The starting design is a 94-residue helical minibinder that lies against the S1 motif domain of exoribonuclease 2 from Pasteurella multocida.

Target sequence: KPTFQAEIQDVMRGGLRVQLLANGAPMFIPASLIHDNKEAIQVNTDTLTLSIQGEVKYKLGDIIQVQLLDVKEETRSIVGTLC

Starting design: GFLKELKKILKKIGKYLKKDKKKVLKLADKLEALAKKYGLEEPNESARLRINFLVNAVETGIMSKKQLKDSLKFFKEDSIERGEKGLAAQAAAQ

Backbone model:
Amino acid sequence: KPTFQAEIQDVMRGGLRVQLLANGAPMFIPASLIHDNKEAIQVNTDTLTLSIQGEVKYKLGDIIQVQLLDVKEETRSIVGTLC
Amino acid sequence: GFLKELKKILKKIGKYLKKDKKKVLKLADKLEALAKKYGLEEPNESARLRINFLVNAVETGIMSKKQLKDSLKFFKEDSIERGEKGLAAQAAAQ
Repeated sequence: KPTFQAEIQDVMRGGLRVQLLANGAPMFIPASLIHDNKEAIQVNTDTLTLSIQGEVKYKLGDIIQVQLLDVKEETRSIVGTLC
Repeated sequence: GFLKELKKILKKIGKYLKKDKKKVLKLADKLEALAKKYGLEEPNESARLRINFLVNAVETGIMSKKQLKDSLKFFKEDSIERGEKGLAAQAAAQ
């Protein structure tokens, strides 16, 4: 399964928006696919960091590895998940 | 005002998400237009991507009912929070 490098461009309680380094394509990574317990996820909207069980895991500007889950030409959407 | 209109659009997105994807996509257009009307710069990629994700999740079944419900809830909450911060920033600049 191919993986891609992406830069985190937005951190939200609902997930991460990232941009693929290779082609600039935007991708959304839903929080429910980051961790199965939503109560364990904390987002600090001032520092744009996402923590899991009190540990900062993702922050604005991080380069992370992602996988494509679904690409829909009809809606021009890319959905991904973390590796 | 803006927040009242925003909440109405978000409520309709939730209402039609499983029933009429074309209406949901039109509601996404209304959300973008609303933000522009009030000068609240939102990089539309986050909001548009999330709505597209929700529509696709319904069509493909890649998420459980609980995951989908939580994703919709988070989208509404994030949208309202971003709107409130945008309005506060505009007021501070005045």

The binder's helix 3 runs across the target's strands, setting Leu49, Arg50 and Phe53 against a surface that includes the target's Met12, Pro26, Phe28, Pro30 and Val79. Helix 4 meets the target's loops at Arg13, Gly14, Thr45 and Asp46, while helix 2 reaches the target's Glu74 and Thr75. All structures and binding effects here are predictions from computer-generated interfaces, not measurements. Each round mutates the current lead, initially the starting design, and is judged against it.

## Round 1: N56F

With N56F, the modelled interface deteriorates. The binder's Asn56, on helix 3, packs against the target's Lys72 and hydrogen-bonds to its Ser77. Phenylalanine is bulkier and cannot form that bond, which may be the difficulty, but the variant has no reliable pose from which to read new contacts. The mutation is dropped.

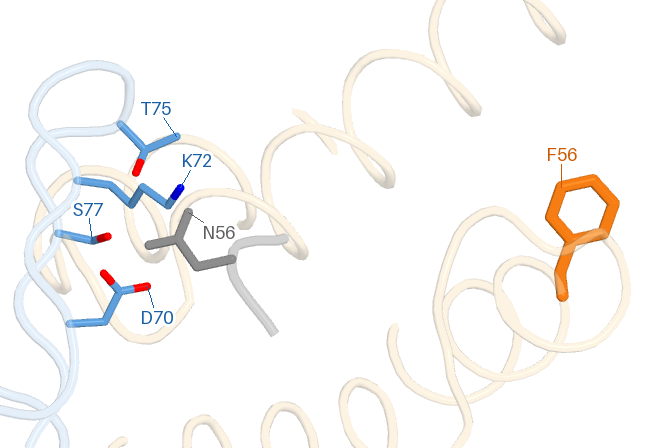
N56F laid onto the starting design's pose, with the old side chain in gray, the new one in orange and the target's Asp70, Lys72, Thr75 and Ser77 in blue. The close-ups each come from a single predicted structure, whose polar contacts are dashed; some don't hold up in repeat predictions, and the text doesn't count them.

## Round 2: R50Q

R50Q makes the modelled interaction much stronger. On helix 3, glutamine packs against the target's Met12 and Phe28, just as arginine did. Nearby, the binder's Leu49 trades the target's Pro26 for Phe28, while its Glu45 and Asp78 gain packing on the target's Arg17 and Met12, respectively. A shorter, uncharged side chain plausibly suits this nonpolar patch and lets its neighbours settle closer. The variant becomes the current lead.

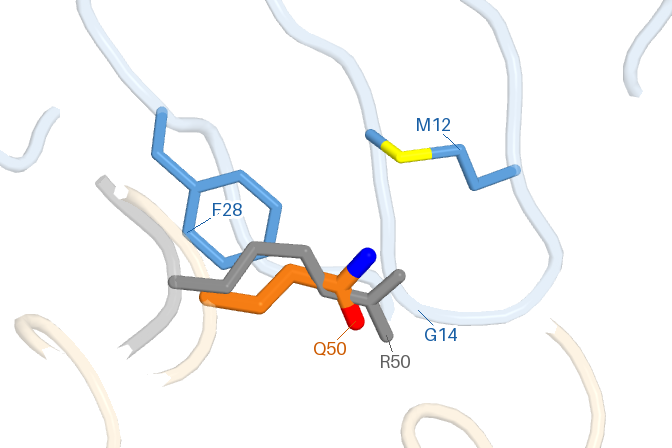
R50Q beside the target's Met12, Gly14 and Phe28.

## Round 3: N56F

N56F, now in the Gln50 background, makes the modelled interface deteriorate sharply. In the lead, Asn56 packs on the target's Lys72 without the hydrogen bond to Ser77, so losing that bond cannot be the whole explanation. Again the variant's placement is uncertain. The ring may simply be too large for this polar site, and Asn56 stays.

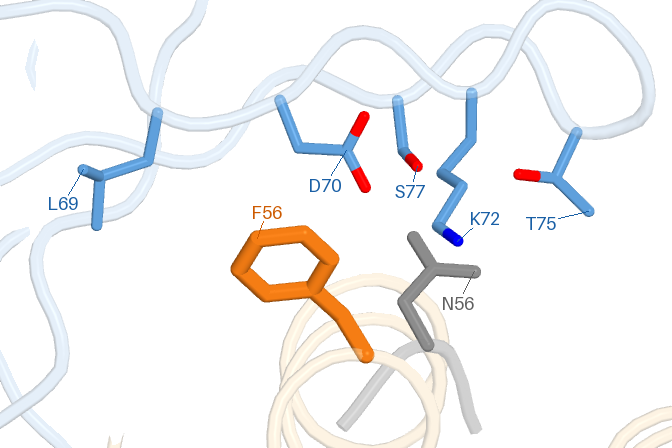
N56F with the target's Leu69, Asp70, Lys72, Thr75 and Ser77.

## Round 4: M63H

The mutation M63H improves the modelled interface. In the binder loop between helices 3 and 4, methionine only grazes the target's Ser32, whereas histidine packs against its Leu33. A flat, fairly rigid ring probably offers this short target helix a steadier surface than a flexible chain does. His63 is carried forward.

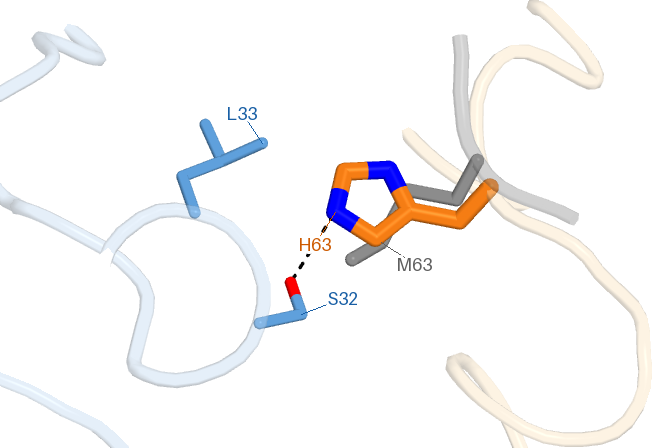
M63H next to the target's Ser32 and Leu33.

## Round 5: E45A+H63M

Under E45A+H63M, the modelled interaction gets weaker. Alanine at position 45 of helix 3 still touches the target's Arg17 but cannot keep glutamate's salt bridge to it. Methionine at 63 gives up the packing on the target's Leu33 and returns to brushing Ser32. Either loss could matter, and the pair does not separate them. Neither mutation is kept.

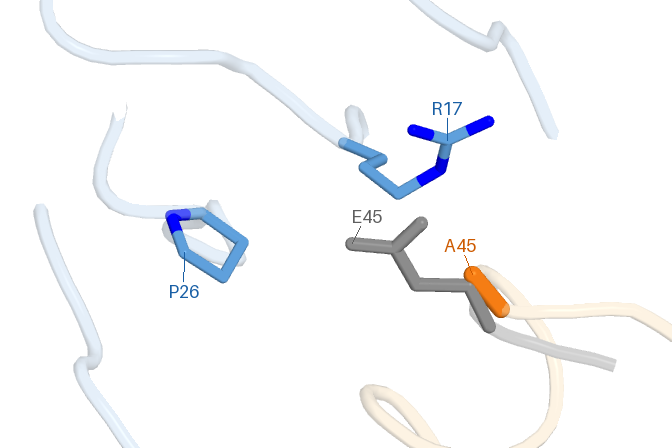
E45A with the target's Arg17 and Pro26.

## Round 6: F53S

F53S weakens the modelled interaction. The binder's Phe53, on helix 3, spans the target's Phe28, Pro30 and Val79, and serine reaches only Phe28. The binder's Asn56 picks up packing on the target's Asp70 and Val79, while its Arg82 loses its links to Asp10 and the Val11 backbone. The likely cost is leaving a hydrophobic patch poorly covered, and the lead keeps Phe53.

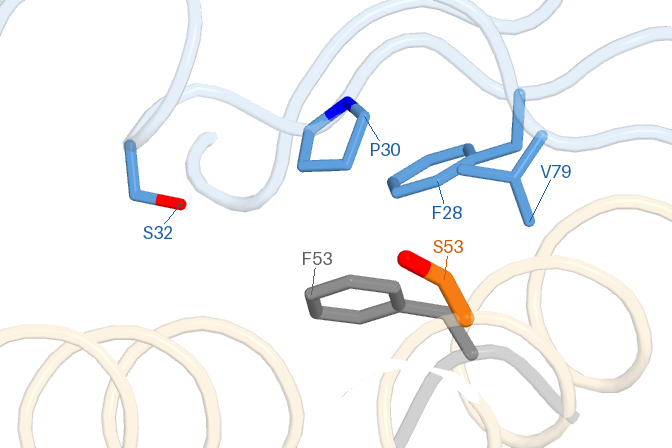
F53S facing the target's Phe28, Pro30, Ser32 and Val79.

## Round 7: L31Y+F74D

With L31Y+F74D, the modelled interface improves. Position 31, on helix 2, has no lasting contact with the target as either residue. On helix 4, Asp74 retains phenylalanine's packing on the target's Arg13 and Gly14 and replaces packing on Lys38 with a salt bridge. The binder's Asp70 stops packing on that lysine, and its Arg82 loses its bonds to the target's Asp10 and Val11.

An acid suits a site flanked by basic residues, but an indirect contribution from Tyr31 cannot be excluded. Both mutations enter the current lead.

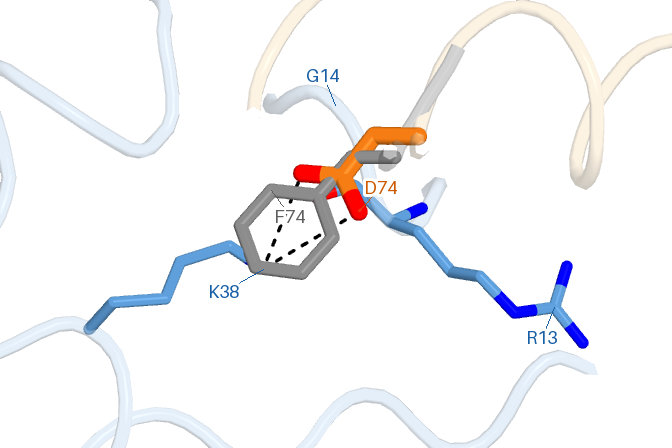
F74D among the target's Arg13, Gly14 and Lys38.

## Round 8: F53I

After F53I, the modelled interaction is far weaker. Isoleucine keeps contact with the target's Phe28 and Val79 but misses Pro30, and the binder's Arg82 regains its bonds to the target's Asp10 and Val11. Serine also missed Pro30, which suggests that the site needs the reach and flat face of the ring, beyond hydrophobicity alone. Phe53 is retained.

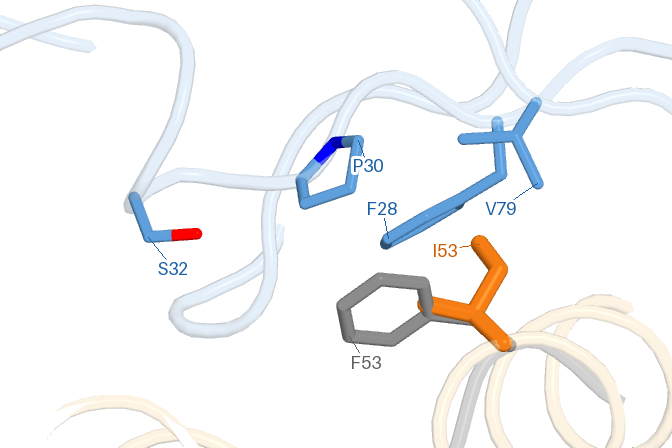
F53I against the target's Phe28, Pro30, Ser32 and Val79.

## Round 9: Q50E+H63N

The pair Q50E+H63N causes a large deterioration in the modelled interface. Glu50 holds on to the target's Phe28 but loses Met12. Asn63 scarcely meets the target's Ser32, where the lead's histidine now hydrogen-bonds to that serine and packs on Leu33. The binder's Glu45 and Leu49 find extra packing, apparently without making up the loss. A charge on the nonpolar patch and a smaller loop residue are both plausible causes, and both are discarded.

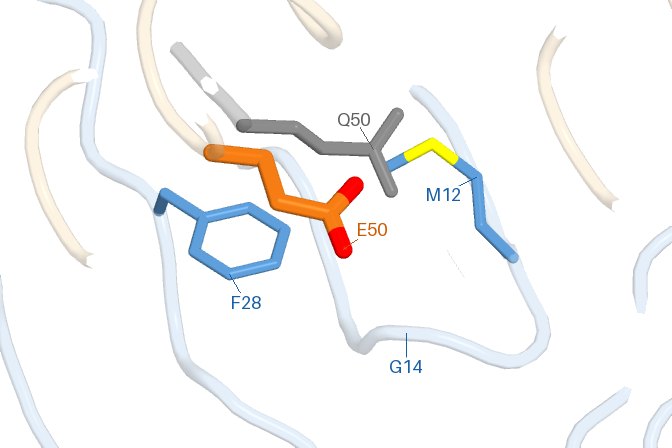
Q50E near the target's Met12, Gly14 and Phe28.

## Round 10: R82L

R82L leaves the modelled interaction weaker. In the lead, Arg82 on helix 4 only skims the target's Met12, and leucine makes no persistent contact, so the contacts explain little. Arginine does reach the target's Asp10 in related designs, and leucine may forfeit that attraction. Arg82 remains.

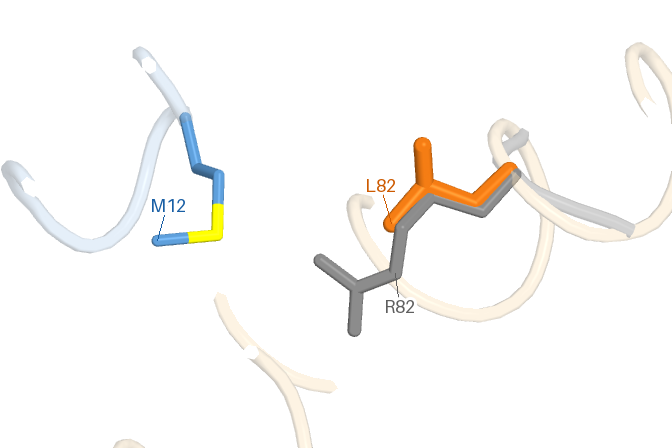
R82L with the target's Met12.

## Round 11: D78Y

The modelled interface deteriorates with D78Y. Asp78, on helix 4, packs on the target's Met12 and Arg13, hydrogen-bonds to the backbone of Arg13 and Gly14, and forms a salt bridge with Arg13. Of these contacts, tyrosine keeps only Met12, and it adds a hydrogen bond to the target's Asp10. The binder's Arg82 also pairs with Asp10, while its Lys85 loses a hydrogen bond to the target's Thr45. The exchange appears unfavourable overall and is not adopted.

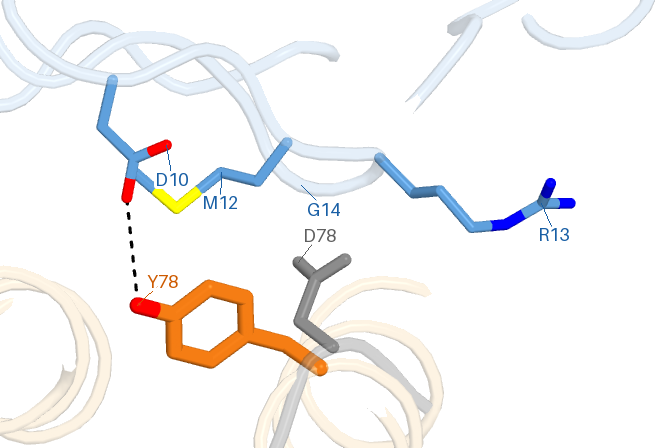
D78Y beside the target's Asp10, Met12, Arg13 and Gly14.

## Round 12: L49M

L49M leaves the modelled interface essentially unchanged. Leucine on helix 3 packs against the target's Arg17 and Phe28, and methionine extends this to Pro26 and Met27. The wider reach brings no predicted gain, perhaps because a more flexible chain costs more to hold in place. The lead keeps Leu49.

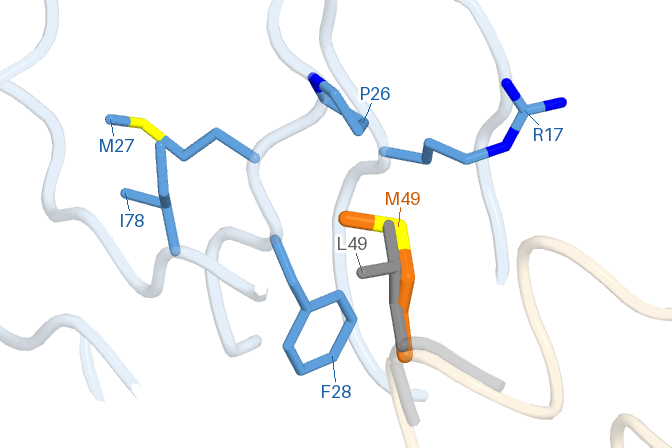
L49M with the target's Arg17, Pro26, Met27, Phe28 and Ile78.

## Round 13: Q67R

With Q67R, the modelled interaction gets weaker. Arginine on helix 4 preserves glutamine's packing on the target's Ser32 and adds a salt bridge to Asp36. The binder's Asp70 and Arg82 regain contact with the target's Lys38 and Asp10, respectively, and its Glu59 no longer lies near the like-charged Glu74 of the target. These changes look favourable, so the contacts do not account for the result. Gln67 stays.

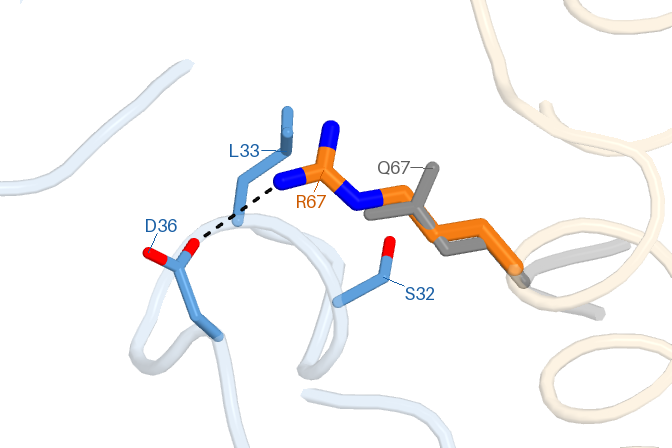
Q67R alongside the target's Ser32, Leu33 and Asp36.

## Round 14: H63M

H63M on its own makes the modelled interface deteriorate. Methionine loses histidine's hydrogen bond to the target's Ser32 and its packing on Leu33, and the binder's Gln67 also slips off Ser32. Farther away, the binder's Asn56 switches from the target's Asp70 to Ser77, and Arg82 recovers its bonds to Asp10 and Val11. This isolated reversal supports the value of His63, which is kept, and suggests that the result of round 5 need not be due to Ala45.

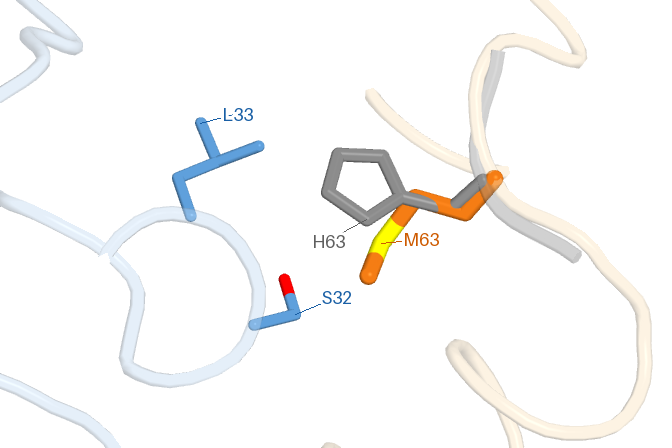
H63M by the target's Ser32 and Leu33.

## Round 15: D78F

D78F produces no clear change in the modelled interaction. Phenylalanine packs only on the target's Met12, abandoning aspartate's contacts with Arg13 and Gly14. The binder's Glu77 loses its salt bridge to Arg13 and its Phe53 leaves the target's Val79, while Arg82 bonds to Asp10 and Val11.

Aspartate's polar contacts therefore seem replaceable, and their loss alone cannot explain round 11. Tyrosine's hydroxyl, or the accompanying shift at the binder's Lys85, may make the difference. Asp78 is retained.

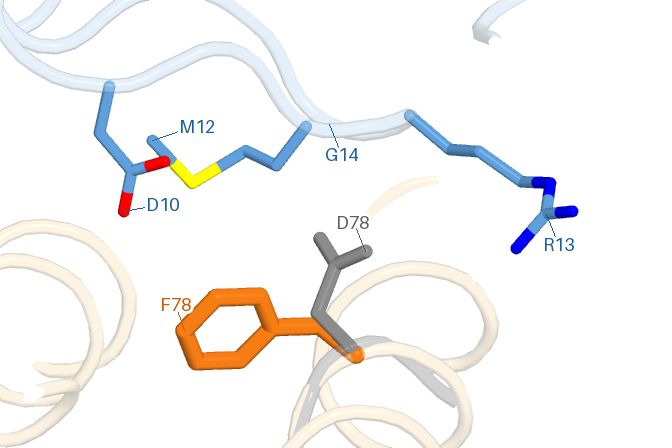
D78F with the target's Asp10, Met12, Arg13 and Gly14.

## Round 16: E45Q+T60H

E45Q+T60H weakens the modelled interaction. Gln45 packs on the target's Arg17 but lacks the salt bridge. Farther along helix 3, threonine hardly reaches the target's Asp70, whereas His60 packs on Lys72 and hydrogen-bonds to it. Among the other shifts, the binder's Asn56 moves from the target's Asp70 to Ser77, and His63 replaces Gln67 in packing on Ser32. The lost charge pair is a reasonable suspect, though His60 could also be responsible. The lead is unchanged.

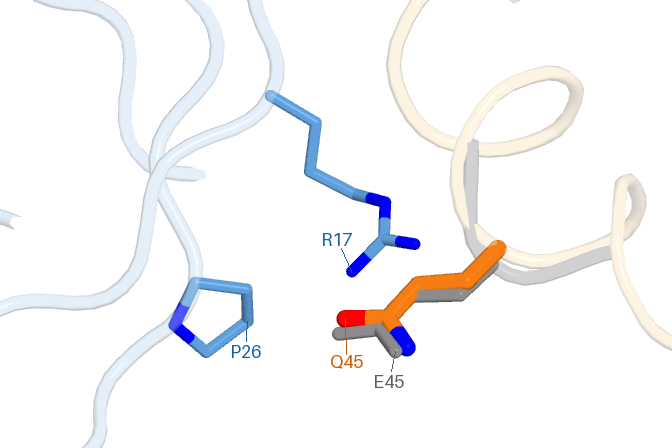
E45Q next to the target's Arg17 and Pro26.

## Round 17: E81Y

On introducing E81Y, the modelled interface deteriorates. Glu81, on helix 4, forms a salt bridge with the target's Arg13 and both packs on and hydrogen-bonds to Thr45. Tyrosine keeps the packing and bonds to the Thr45 backbone and Asp46, but lets go of Arg13. The binder's Asp78 also loses its salt bridge to Arg13, and its Lys85 a hydrogen bond to Thr45. The ring probably disturbs a shared polar network, and Glu81 stays.

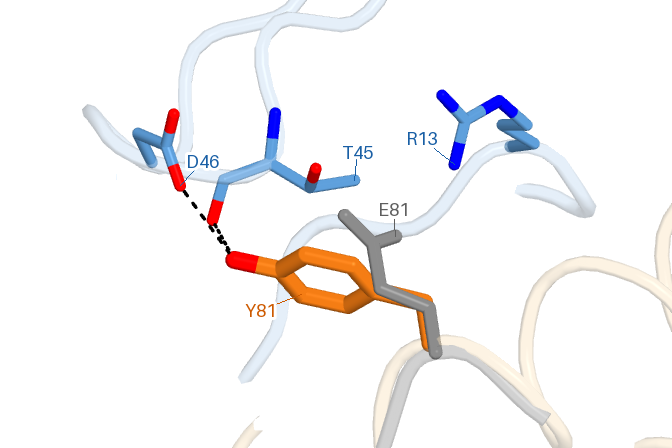
E81Y among the target's Arg13, Thr45 and Asp46.

## Round 18: K66H

With K66H, the modelled interface is about as good as before. Neither residue at this helix 4 position holds a stable contact with the target, which fits the neutral result. The binder's Arg82 gains bonds to the target's Asp10 and Val11, and its Asn56 loses the bond to the target's Asp70. The mutation is not carried forward.

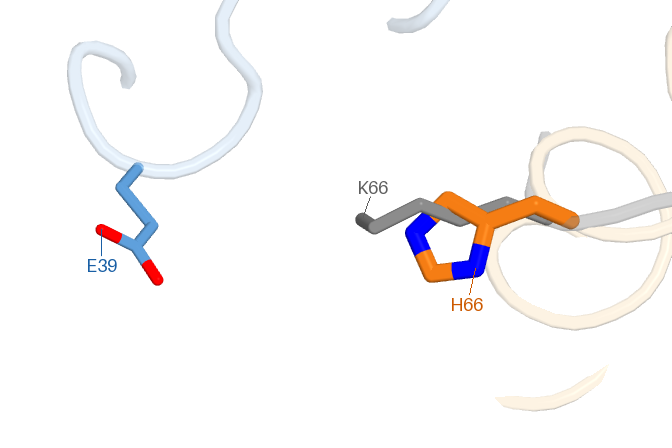
K66H with the target's Glu39.

## Round 19: S46R

S46R makes the modelled interaction weaker. Ser46, on helix 3, hydrogen-bonds to the target's Asp10 and Arg17 and packs on Met12, and arginine keeps only the packing. The binder's Glu45 also loses packing on Arg17, and its Asn56 and Glu77 lose polar contacts, although Arg82 regains its own. A long cation probably fits poorly beside the target's Arg17, where a small hydroxyl can serve acid and base alike. Ser46 is kept.

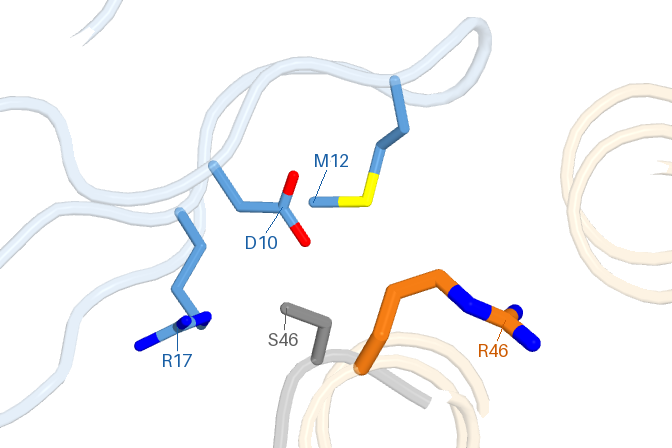
S46R facing the target's Asp10, Met12 and Arg17.

## The final design

The best design is the lead from round 7, carrying L31Y+R50Q+M63H+F74D. Its modelled interface is greatly improved over the start and is predicted with confidence.

Final design: GFLKELKKILKKIGKYLKKDKKKVLKLADKYEALAKKYGLEEPNESARLQINFLVNAVETGIHSKKQLKDSLKDFKEDSIERGEKGLAAQAAAQ

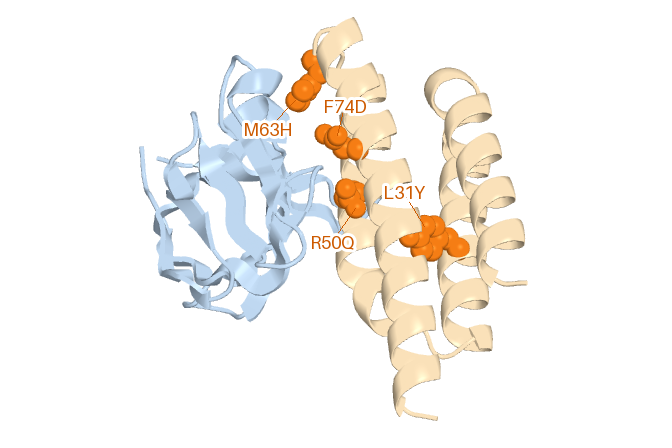
The whole final complex, with the target in pale blue, the binder in pale orange and the side chains that differ from the start as orange spheres.

## What this target wants from a binder

The predictions favor a helix that covers the target's nonpolar strand surface, with Phe53 spanning Phe28, Pro30 and Val79, neutral Gln50 on Met12 and Phe28, and leucine or methionine at 49. Modest polar side chains suit the borders: Ser46 at the target's Asp10 and Arg17, and Asn56 at its Asp70 and Lys72. In the binder's loop, histidine at 63 is preferred for engaging the target's Ser32 and Leu33.

Acidic side chains appear to suit the target's basic residues, with the binder's Glu81 at Arg13, Asp74 at Lys38 and Glu45 at Arg17, although the last two positions were changed only alongside others. Position 78 accepts aspartate or phenylalanine, and 82 does better with arginine than leucine.

The predictions argue against serine or isoleucine at 53, phenylalanine at 56, arginine at 46, 50 or 67, and tyrosine at 78 or 81. An added contact is not enough to expect stronger binding, since several variants gain a salt bridge or hydrogen bond while the modelled interface as a whole deteriorates.